Shaping an antibody Fv against phosphoribosyl-AMP cyclohydrolase

A methionine on one of the target's helices, ringed by side chains from the antibody's heavy chain, was the landmark of this site. The target was a bacterial phosphoribosyl-AMP cyclohydrolase, an enzyme of histidine biosynthesis. Every structure and binding outcome described here was predicted by computation, and none was measured.

Target sequence: MRPDFERNGGLIRVIAQDAVTYEVLMDAFMSEEAFDETMRTGRVVYYSRSRMRIWRKGEESGHVQLVRSIRINCNRDALLILVEQVGLAACHDGYRSCYYREITDDGWKVISERVFDPQVVYGKKGT

Starting Fv: VH: QVQLQQPGTELVKPGASVKLSCKASGYTFTFYADHWVKQRPGQGLEWIGHIIDLVDLINYNEKFKRMATLTVDKSSSTAYMQLSSLTSEDSAVYYCARNSLTYGGAMEYWGQGTSVTVSS VL: EIQMTQTTSSLSASLGDRVTISCRASQDVSYLLNWYQQKPDGTVKLLIYYASRLYSGVPSRFSGSGSGTDYSLTISNLEQEDIATYFCQQNDSKVWTFGGGTKLEIK

Folding the sequences together gives this model.
Amino acid sequence: MRPDFERNGGLIRVIAQDAVTYEVLMDAFMSEEAFDETMRTGRVVYYSRSRMRIWRKGEESGHVQLVRSIRINCNRDALLILVEQVGLAACHDGYRSCYYREITDDGWKVISERVFDPQVVYGKKGT
Amino acid sequence: QVQLQQPGTELVKPGASVKLSCKASGYTFTFYADHWVKQRPGQGLEWIGHIIDLVDLINYNEKFKRMATLTVDKSSSTAYMQLSSLTSEDSAVYYCARNSLTYGGAMEYWGQGTSVTVSS
Amino acid sequence: EIQMTQTTSSLSASLGDRVTISCRASQDVSYLLNWYQQKPDGTVKLLIYYASRLYSGVPSRFSGSGSGTDYSLTISNLEQEDIATYFCQQNDSKVWTFGGGTKLEIK
């Protein structure tokens, strides 16, 4: 059985979740090519819609996501991937999770601590 | 827990084909991937290819693509590699290996190898 | 295809020694590098995956390190059972390749 890439124009949604803590780390998209590379390598590979190309998350920083379990939704158009997040952060903004803001009575609040400085890691490369 | 059983030896004539088997026990048939590796005496290991049957994916090393065919029989928990048009250069030990999803990039369990001898 | 080089084909050491086995890739393999142990009887076991992750059940005296094109396996406090040939292997490309192996003997 393969994911249904045709349902949403060649892409499926992927949610990456920490395999130990079950923290949701991020969500992104996966093309059929990215899915096949993920299966071959055991490292999660995404598709960047903004750049229109394969996104090998962490290939430069070393902050890759190692596959521990893959679940598919009932429509076969989304994956939940339980991962070991190598390094401290899944998020480009330096947080463990991209879901670091929570709505409160006083508005959106940052609810976690930054685990690295994005300016040091990404600032000089422009990405 | 997982054991991969391979025949110990196969004696084959030049130009013939052989079908090598790799039977799993202790794990029924939700294996993630089945790999095949060649080792000639005094030489290193060569990856032949793998089959990830659950997602209908087969990848070959181009060097072996013309002579090797990988299949899986889920009902018997057995992986197969057929080698065709054998020559003396194909005399080697052939290992099967398998991995779970967690180690999808690494060959986790190995069989003991089948020694294939091609001679006239 | 990515070529993997283990320049030391054979190594002798004493029990209790620390040994380091080197592996060089012809291009950056982005930590997608694994280490295997092949015993003299032909038995092969996974030791290290993703450059530095210890496989379940492998003694902690084994460790892996490296990045880019240069990787190494270190065995501390060498034991008799560590007599084997050690292979590195990359899985960054579609075609997986092994190093030539480093045979370890104990004096």

Binder residues carry H: for the heavy chain or L: for the light chain, and target residues have no prefix. Numbering runs sequentially along each chain and follows no antibody convention.

The methionine was M39. In the starting model, H:Y32, H:I52 and H:V55 lay against it, while CDR-H3 reached the strand running from V67 to I70. The light chain met T41 and R43 and formed a salt bridge from L:R53 to E84. A script chose the replacements, and each step was compared with the running best, which at first was the starting Fv.

Step 1. When L:N91D was put into the binder, predicted affinity for the target fell sharply. In CDR-L3, the asparagine had hydrogen-bonded to the backbone of T41. The aspartate only grazed that residue, and a new contact between L:W96 and R40 did not compensate. An amide can donate a hydrogen bond to a backbone carbonyl and a carboxylate cannot, which may explain the loss. The asparagine was kept.

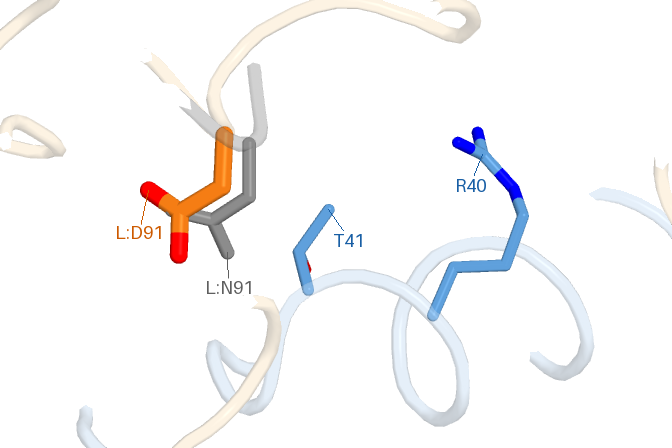
L:N91D near target R40 and T41, with the old side chain in gray, the new one in orange and target residues in blue. Dashes in these pictures mark polar contacts in a single prediction; the discussion ignores those that don't recur across predictions.

Step 2. Next came L:L32F, which worsened modelled binding. This CDR-L1 leucine had rested against both T41 and R43, whereas the phenylalanine reached only R43. Both side chains are hydrophobic, so the trouble was probably shape, with a broad, rigid ring fitting less well than a branched chain. The leucine stayed.

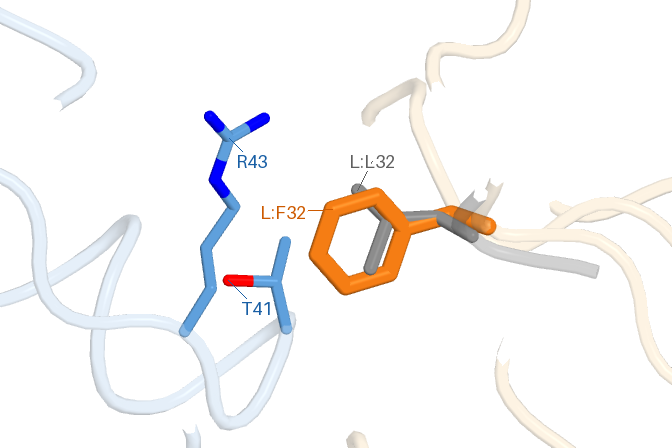
L:L32F beside target T41 and R43.

Step 3. The pair H:G104F + L:Y50L was predicted to reduce affinity. In CDR-H3, the glycine had only skirted R40, T41 and G42, and the phenylalanine now pressed against M39, G42 and V67. In CDR-L2, the leucine kept the tyrosine's contact with L66 but lost V64, and elsewhere L:Y31 left G62. The loss could not be assigned to either replacement alone, and neither was carried forward.

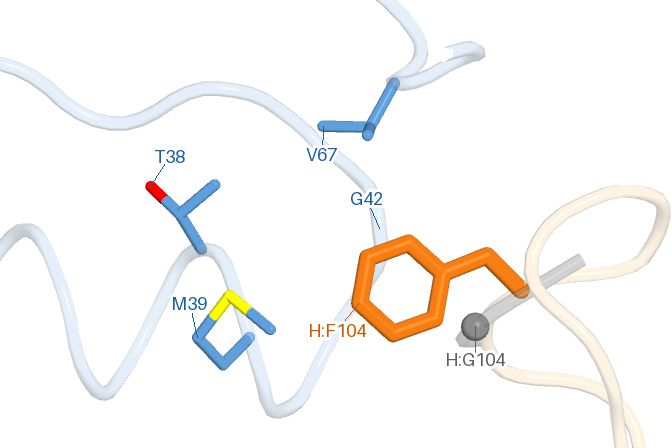
H:G104F with target T38, M39, G42 and V67.

Step 4. When H:V55E was introduced into the running best, predicted binding declined steeply. The CDR-H2 valine had nestled against F35 and M39 while its backbone hydrogen-bonded to R2. The variant could not be placed reliably on the target, so its contacts were unknown. Bringing a charge onto that hydrophobic patch would plausibly be costly. The valine remained.

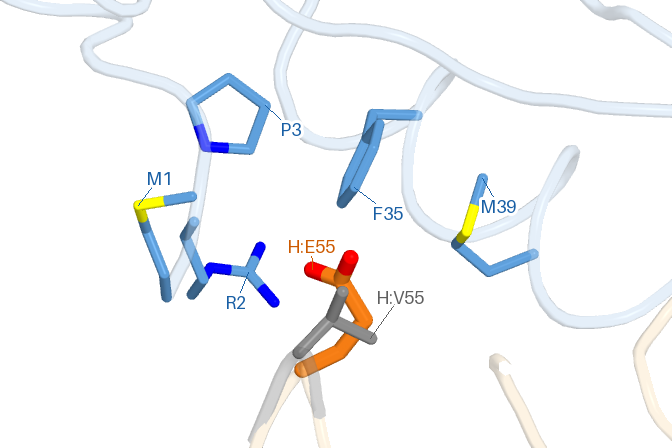
H:V55E, with the variant laid onto the earlier design's pose, near target M1, R2, F35 and M39.

Step 5. The H:L54A + L:D92I variant was predicted to be better able to bind the target. In CDR-H2, the alanine preserved the leucine's main-chain hydrogen bond with M1, a bond that needs no particular side chain. In CDR-L3, the isoleucine gave up the aspartate's salt bridge with R43 and just brushed T41. Meanwhile L:S30 began hydrogen-bonding to R43 through both backbone and side chain, and L:Y31 lost contact with G62. The new partner for R43 may have made the salt bridge dispensable, but neither replacement could be credited alone. Both entered the running best.

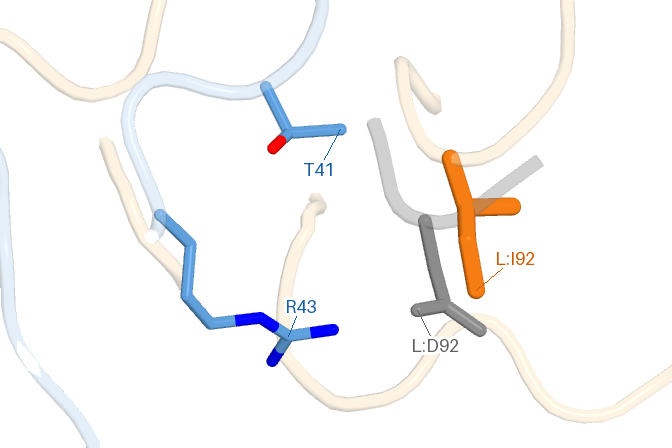
L:D92I near target T41 and R43.

Step 6. With H:T102S in the binder, predicted affinity held about level. Threonine and serine made the same hydrogen bond from the CDR-H3 backbone to R68, so the threonine's extra methyl group apparently contributed little. The running best kept the threonine.

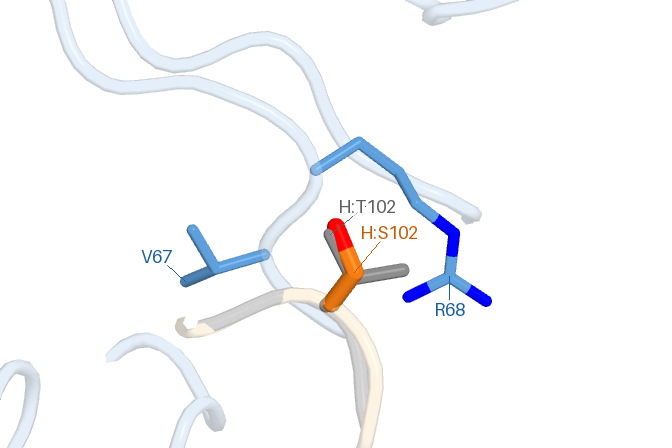
H:T102S alongside target V67 and R68.

Step 7. Consider H:V55Y, which made modelled binding far worse. The tyrosine retained the backbone bond to R2 and the contacts with F35 and M39, and it also leaned on R2. However, its neighbors lost their hold: H:I52 came away from M39, and H:L57 from D36. The large ring probably pushed the rest of the loop off the helix. Together with step 4, this suggested a position suited to a small hydrophobic residue, and the valine stayed.

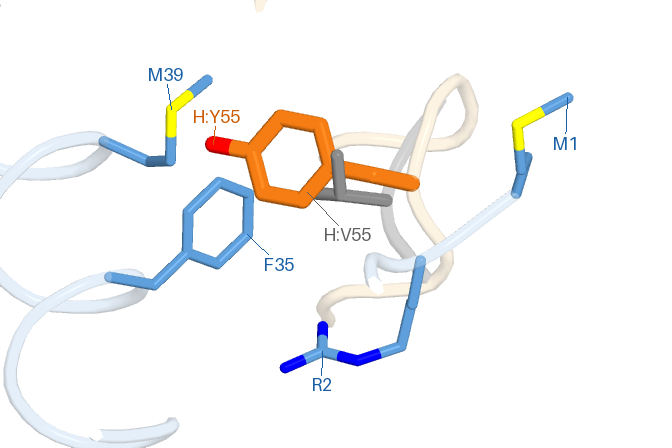
H:V55Y among target M1, R2, F35 and M39.

Step 8. L:S93E was computed to be roughly affinity-neutral. The CDR-L3 serine had been only marginally in contact with R40, and the same was true of the glutamate. An opposite charge was nearby, but no salt bridge formed. The replacement was not kept.

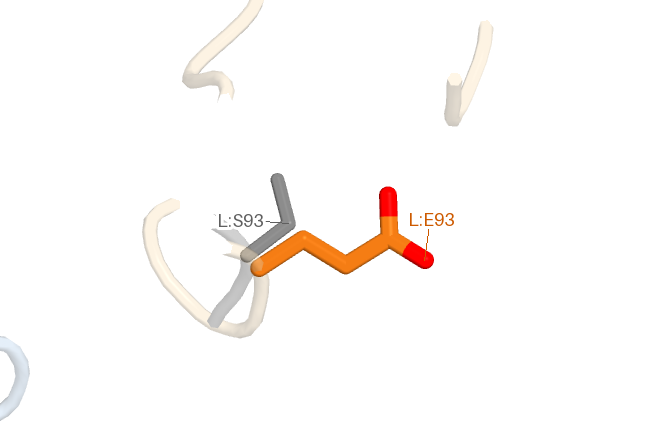
L:S93E, with no target residue close enough to be drawn.

Step 9. When H:L101D was introduced into the running best, predicted binding dropped severely. The CDR-H3 leucine had lain against V67 and I70. The variant adopted a different pose, with the aspartate only skimming G10, L11, S31, E33 and Y47. The leucine was probably a hydrophobic anchor on the strand, a role that a short, charged side chain could not fill. It was retained.

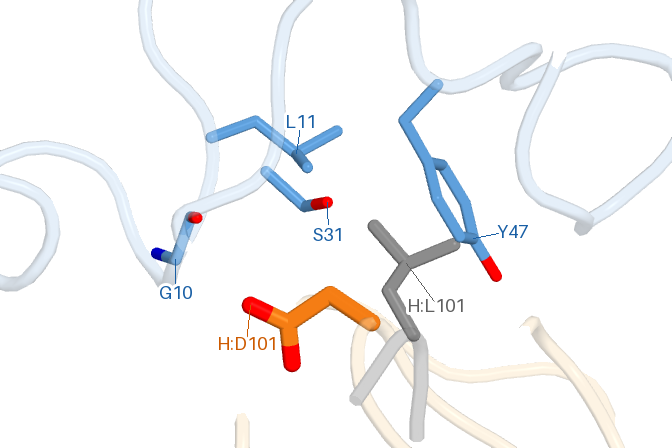
H:L101D, with the old binder laid onto the new pose, near target G10, L11, S31 and Y47.

Step 10. The H:T102K variant was expected to bind about as well as the running best. The backbone hydrogen bond to R68 disappeared, and the lysine made only glancing contact with V67 and R68. With serine also tolerated, neither the side chain nor that bond seemed decisive here. The threonine again stayed.

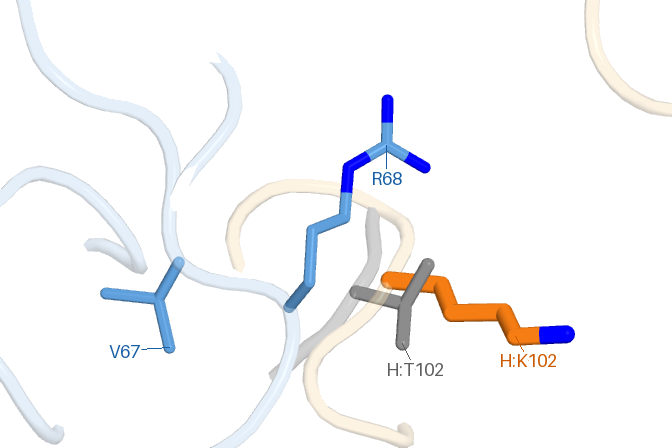
H:T102K beside target V67 and R68.

Step 11. When L:I92Y was put into the binder, predicted affinity rose. The isoleucine from step 5 had scarcely reached T41, whereas the tyrosine hydrogen-bonded to E59 in a target loop. Its length and terminal hydroxyl likely gave it access to a polar partner that isoleucine could not use. The tyrosine joined the running best.

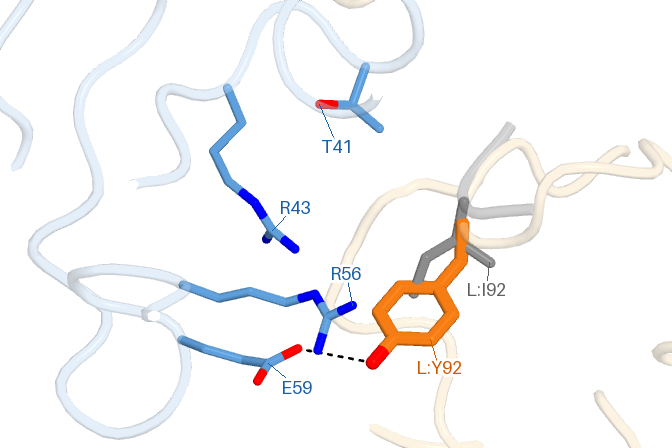
L:I92Y with target T41, R43, R56 and E59.

Step 12. Then came L:L32Y, which greatly worsened modelled binding. Like the phenylalanine in step 2, the tyrosine kept contact with R43 and lost T41. In addition, L:S30 lost its hydrogen bonds to R43, and H:D56 came away from R2. The ring may have crowded this corner enough to disturb the wider fit. The leucine was kept.

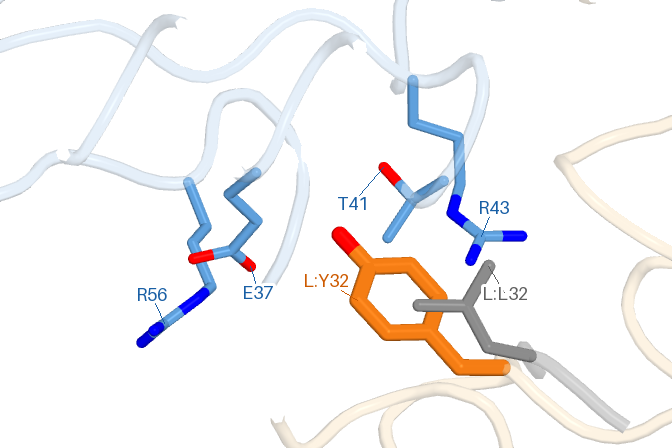
L:L32Y near target E37, T41, R43 and R56.

Step 13. H:G104Q was predicted to enhance affinity. Where the glycine had hardly engaged the target, the glutamine hydrogen-bonded to the backbone of G42 and settled against G42 and L66. It appeared to fill unused space while offering an amide to an exposed main chain. The phenylalanine in step 3 had also added contacts here, but its pairing with L:Y50L prevented a clean comparison. The glutamine was carried forward.

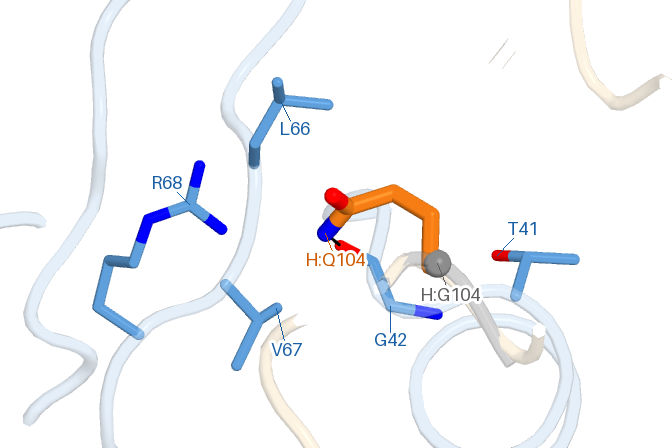
H:G104Q among target T41, G42, L66, V67 and R68.

Step 14. When H:F31D was introduced into the running best, predicted binding held roughly steady. The CDR-H1 phenylalanine had been touching M39, and the aspartate found no consistent partner on the target. That contact was apparently peripheral, perhaps because CDR-H2 already covered the methionine. The phenylalanine remained.

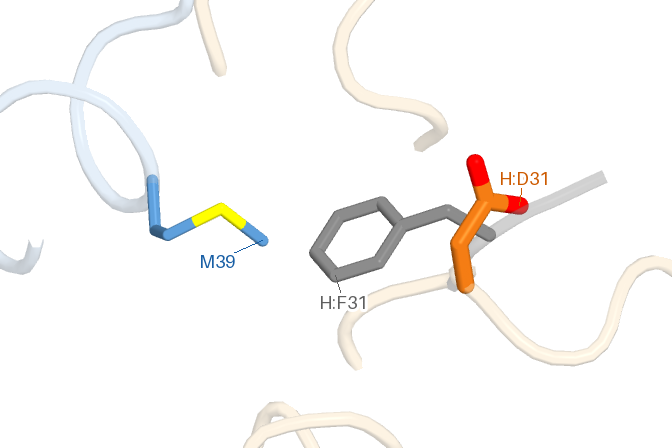
H:F31D near target M39.

Step 15. The H:D56Y variant was predicted to be about equally able to bind the target. Aspartate and tyrosine both rested against R2 from CDR-H2, which suggested that this contact did not depend on a negative charge. The running best kept the aspartate.

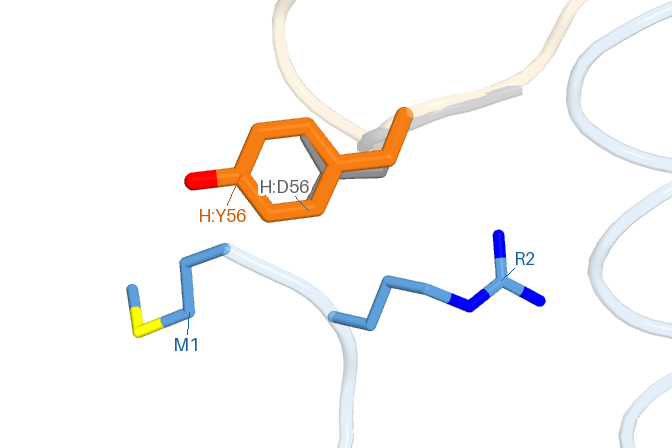
H:D56Y beside target M1 and R2.

Step 16. When L:L32Y was put into the binder again, now alongside H:Q104, predicted affinity fell. This time the tyrosine preserved the leucine's contacts with T41 and R43 and added hydrogen bonds to both, so the contacts did not explain the decline. Every aromatic replacement here had lost ground, hinting at a cost of bulk that extra bonds did not repay. The leucine stayed.

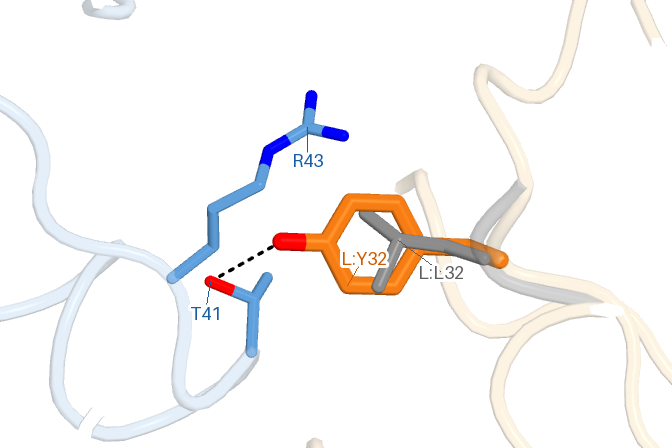
L:L32Y with target T41 and R43.

The best design overall was the one reached in step 13, carrying H:L54A + H:G104Q + L:D92Y relative to the start. It was predicted to bind far better than the starting Fv, and its interface was modelled with confidence.

Final Fv: VH: QVQLQQPGTELVKPGASVKLSCKASGYTFTFYADHWVKQRPGQGLEWIGHIIDAVDLINYNEKFKRMATLTVDKSSSTAYMQLSSLTSEDSAVYYCARNSLTYQGAMEYWGQGTSVTVSS VL: EIQMTQTTSSLSASLGDRVTISCRASQDVSYLLNWYQQKPDGTVKLLIYYASRLYSGVPSRFSGSGSGTDYSLTISNLEQEDIATYFCQQNYSKVWTFGGGTKLEIK

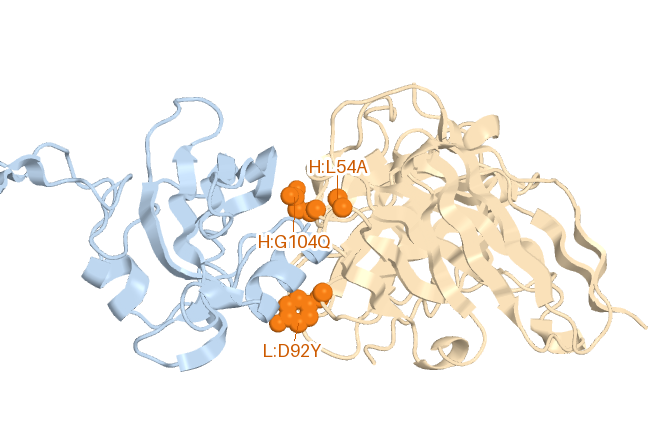
The whole final complex, with the target in pale blue, the binder in pale orange and side chains that differ from the start as orange spheres.

For this target, the predictions favored hydrophobic anchors of modest size: valine at H:55 against F35 and M39, leucine at H:101 against V67 and I70, and leucine at L:32 against T41 and R43. Around these, they favored neutral hydrogen-bonding side chains, namely glutamine at H:104 for the G42 backbone, tyrosine at L:92 for E59, and asparagine over aspartate at L:91. The final model also paired L:S30 and L:Y50 with R43 and L:R53 with E84, although no step tested those residues alone.

Positions H:31, H:56, H:102 and L:93 tolerated the replacements tried but gained nothing from them. The predictions argued against acidic residues at H:55, H:101 and L:91, and against aromatic rings at H:55 and L:32, even where a ring added contacts.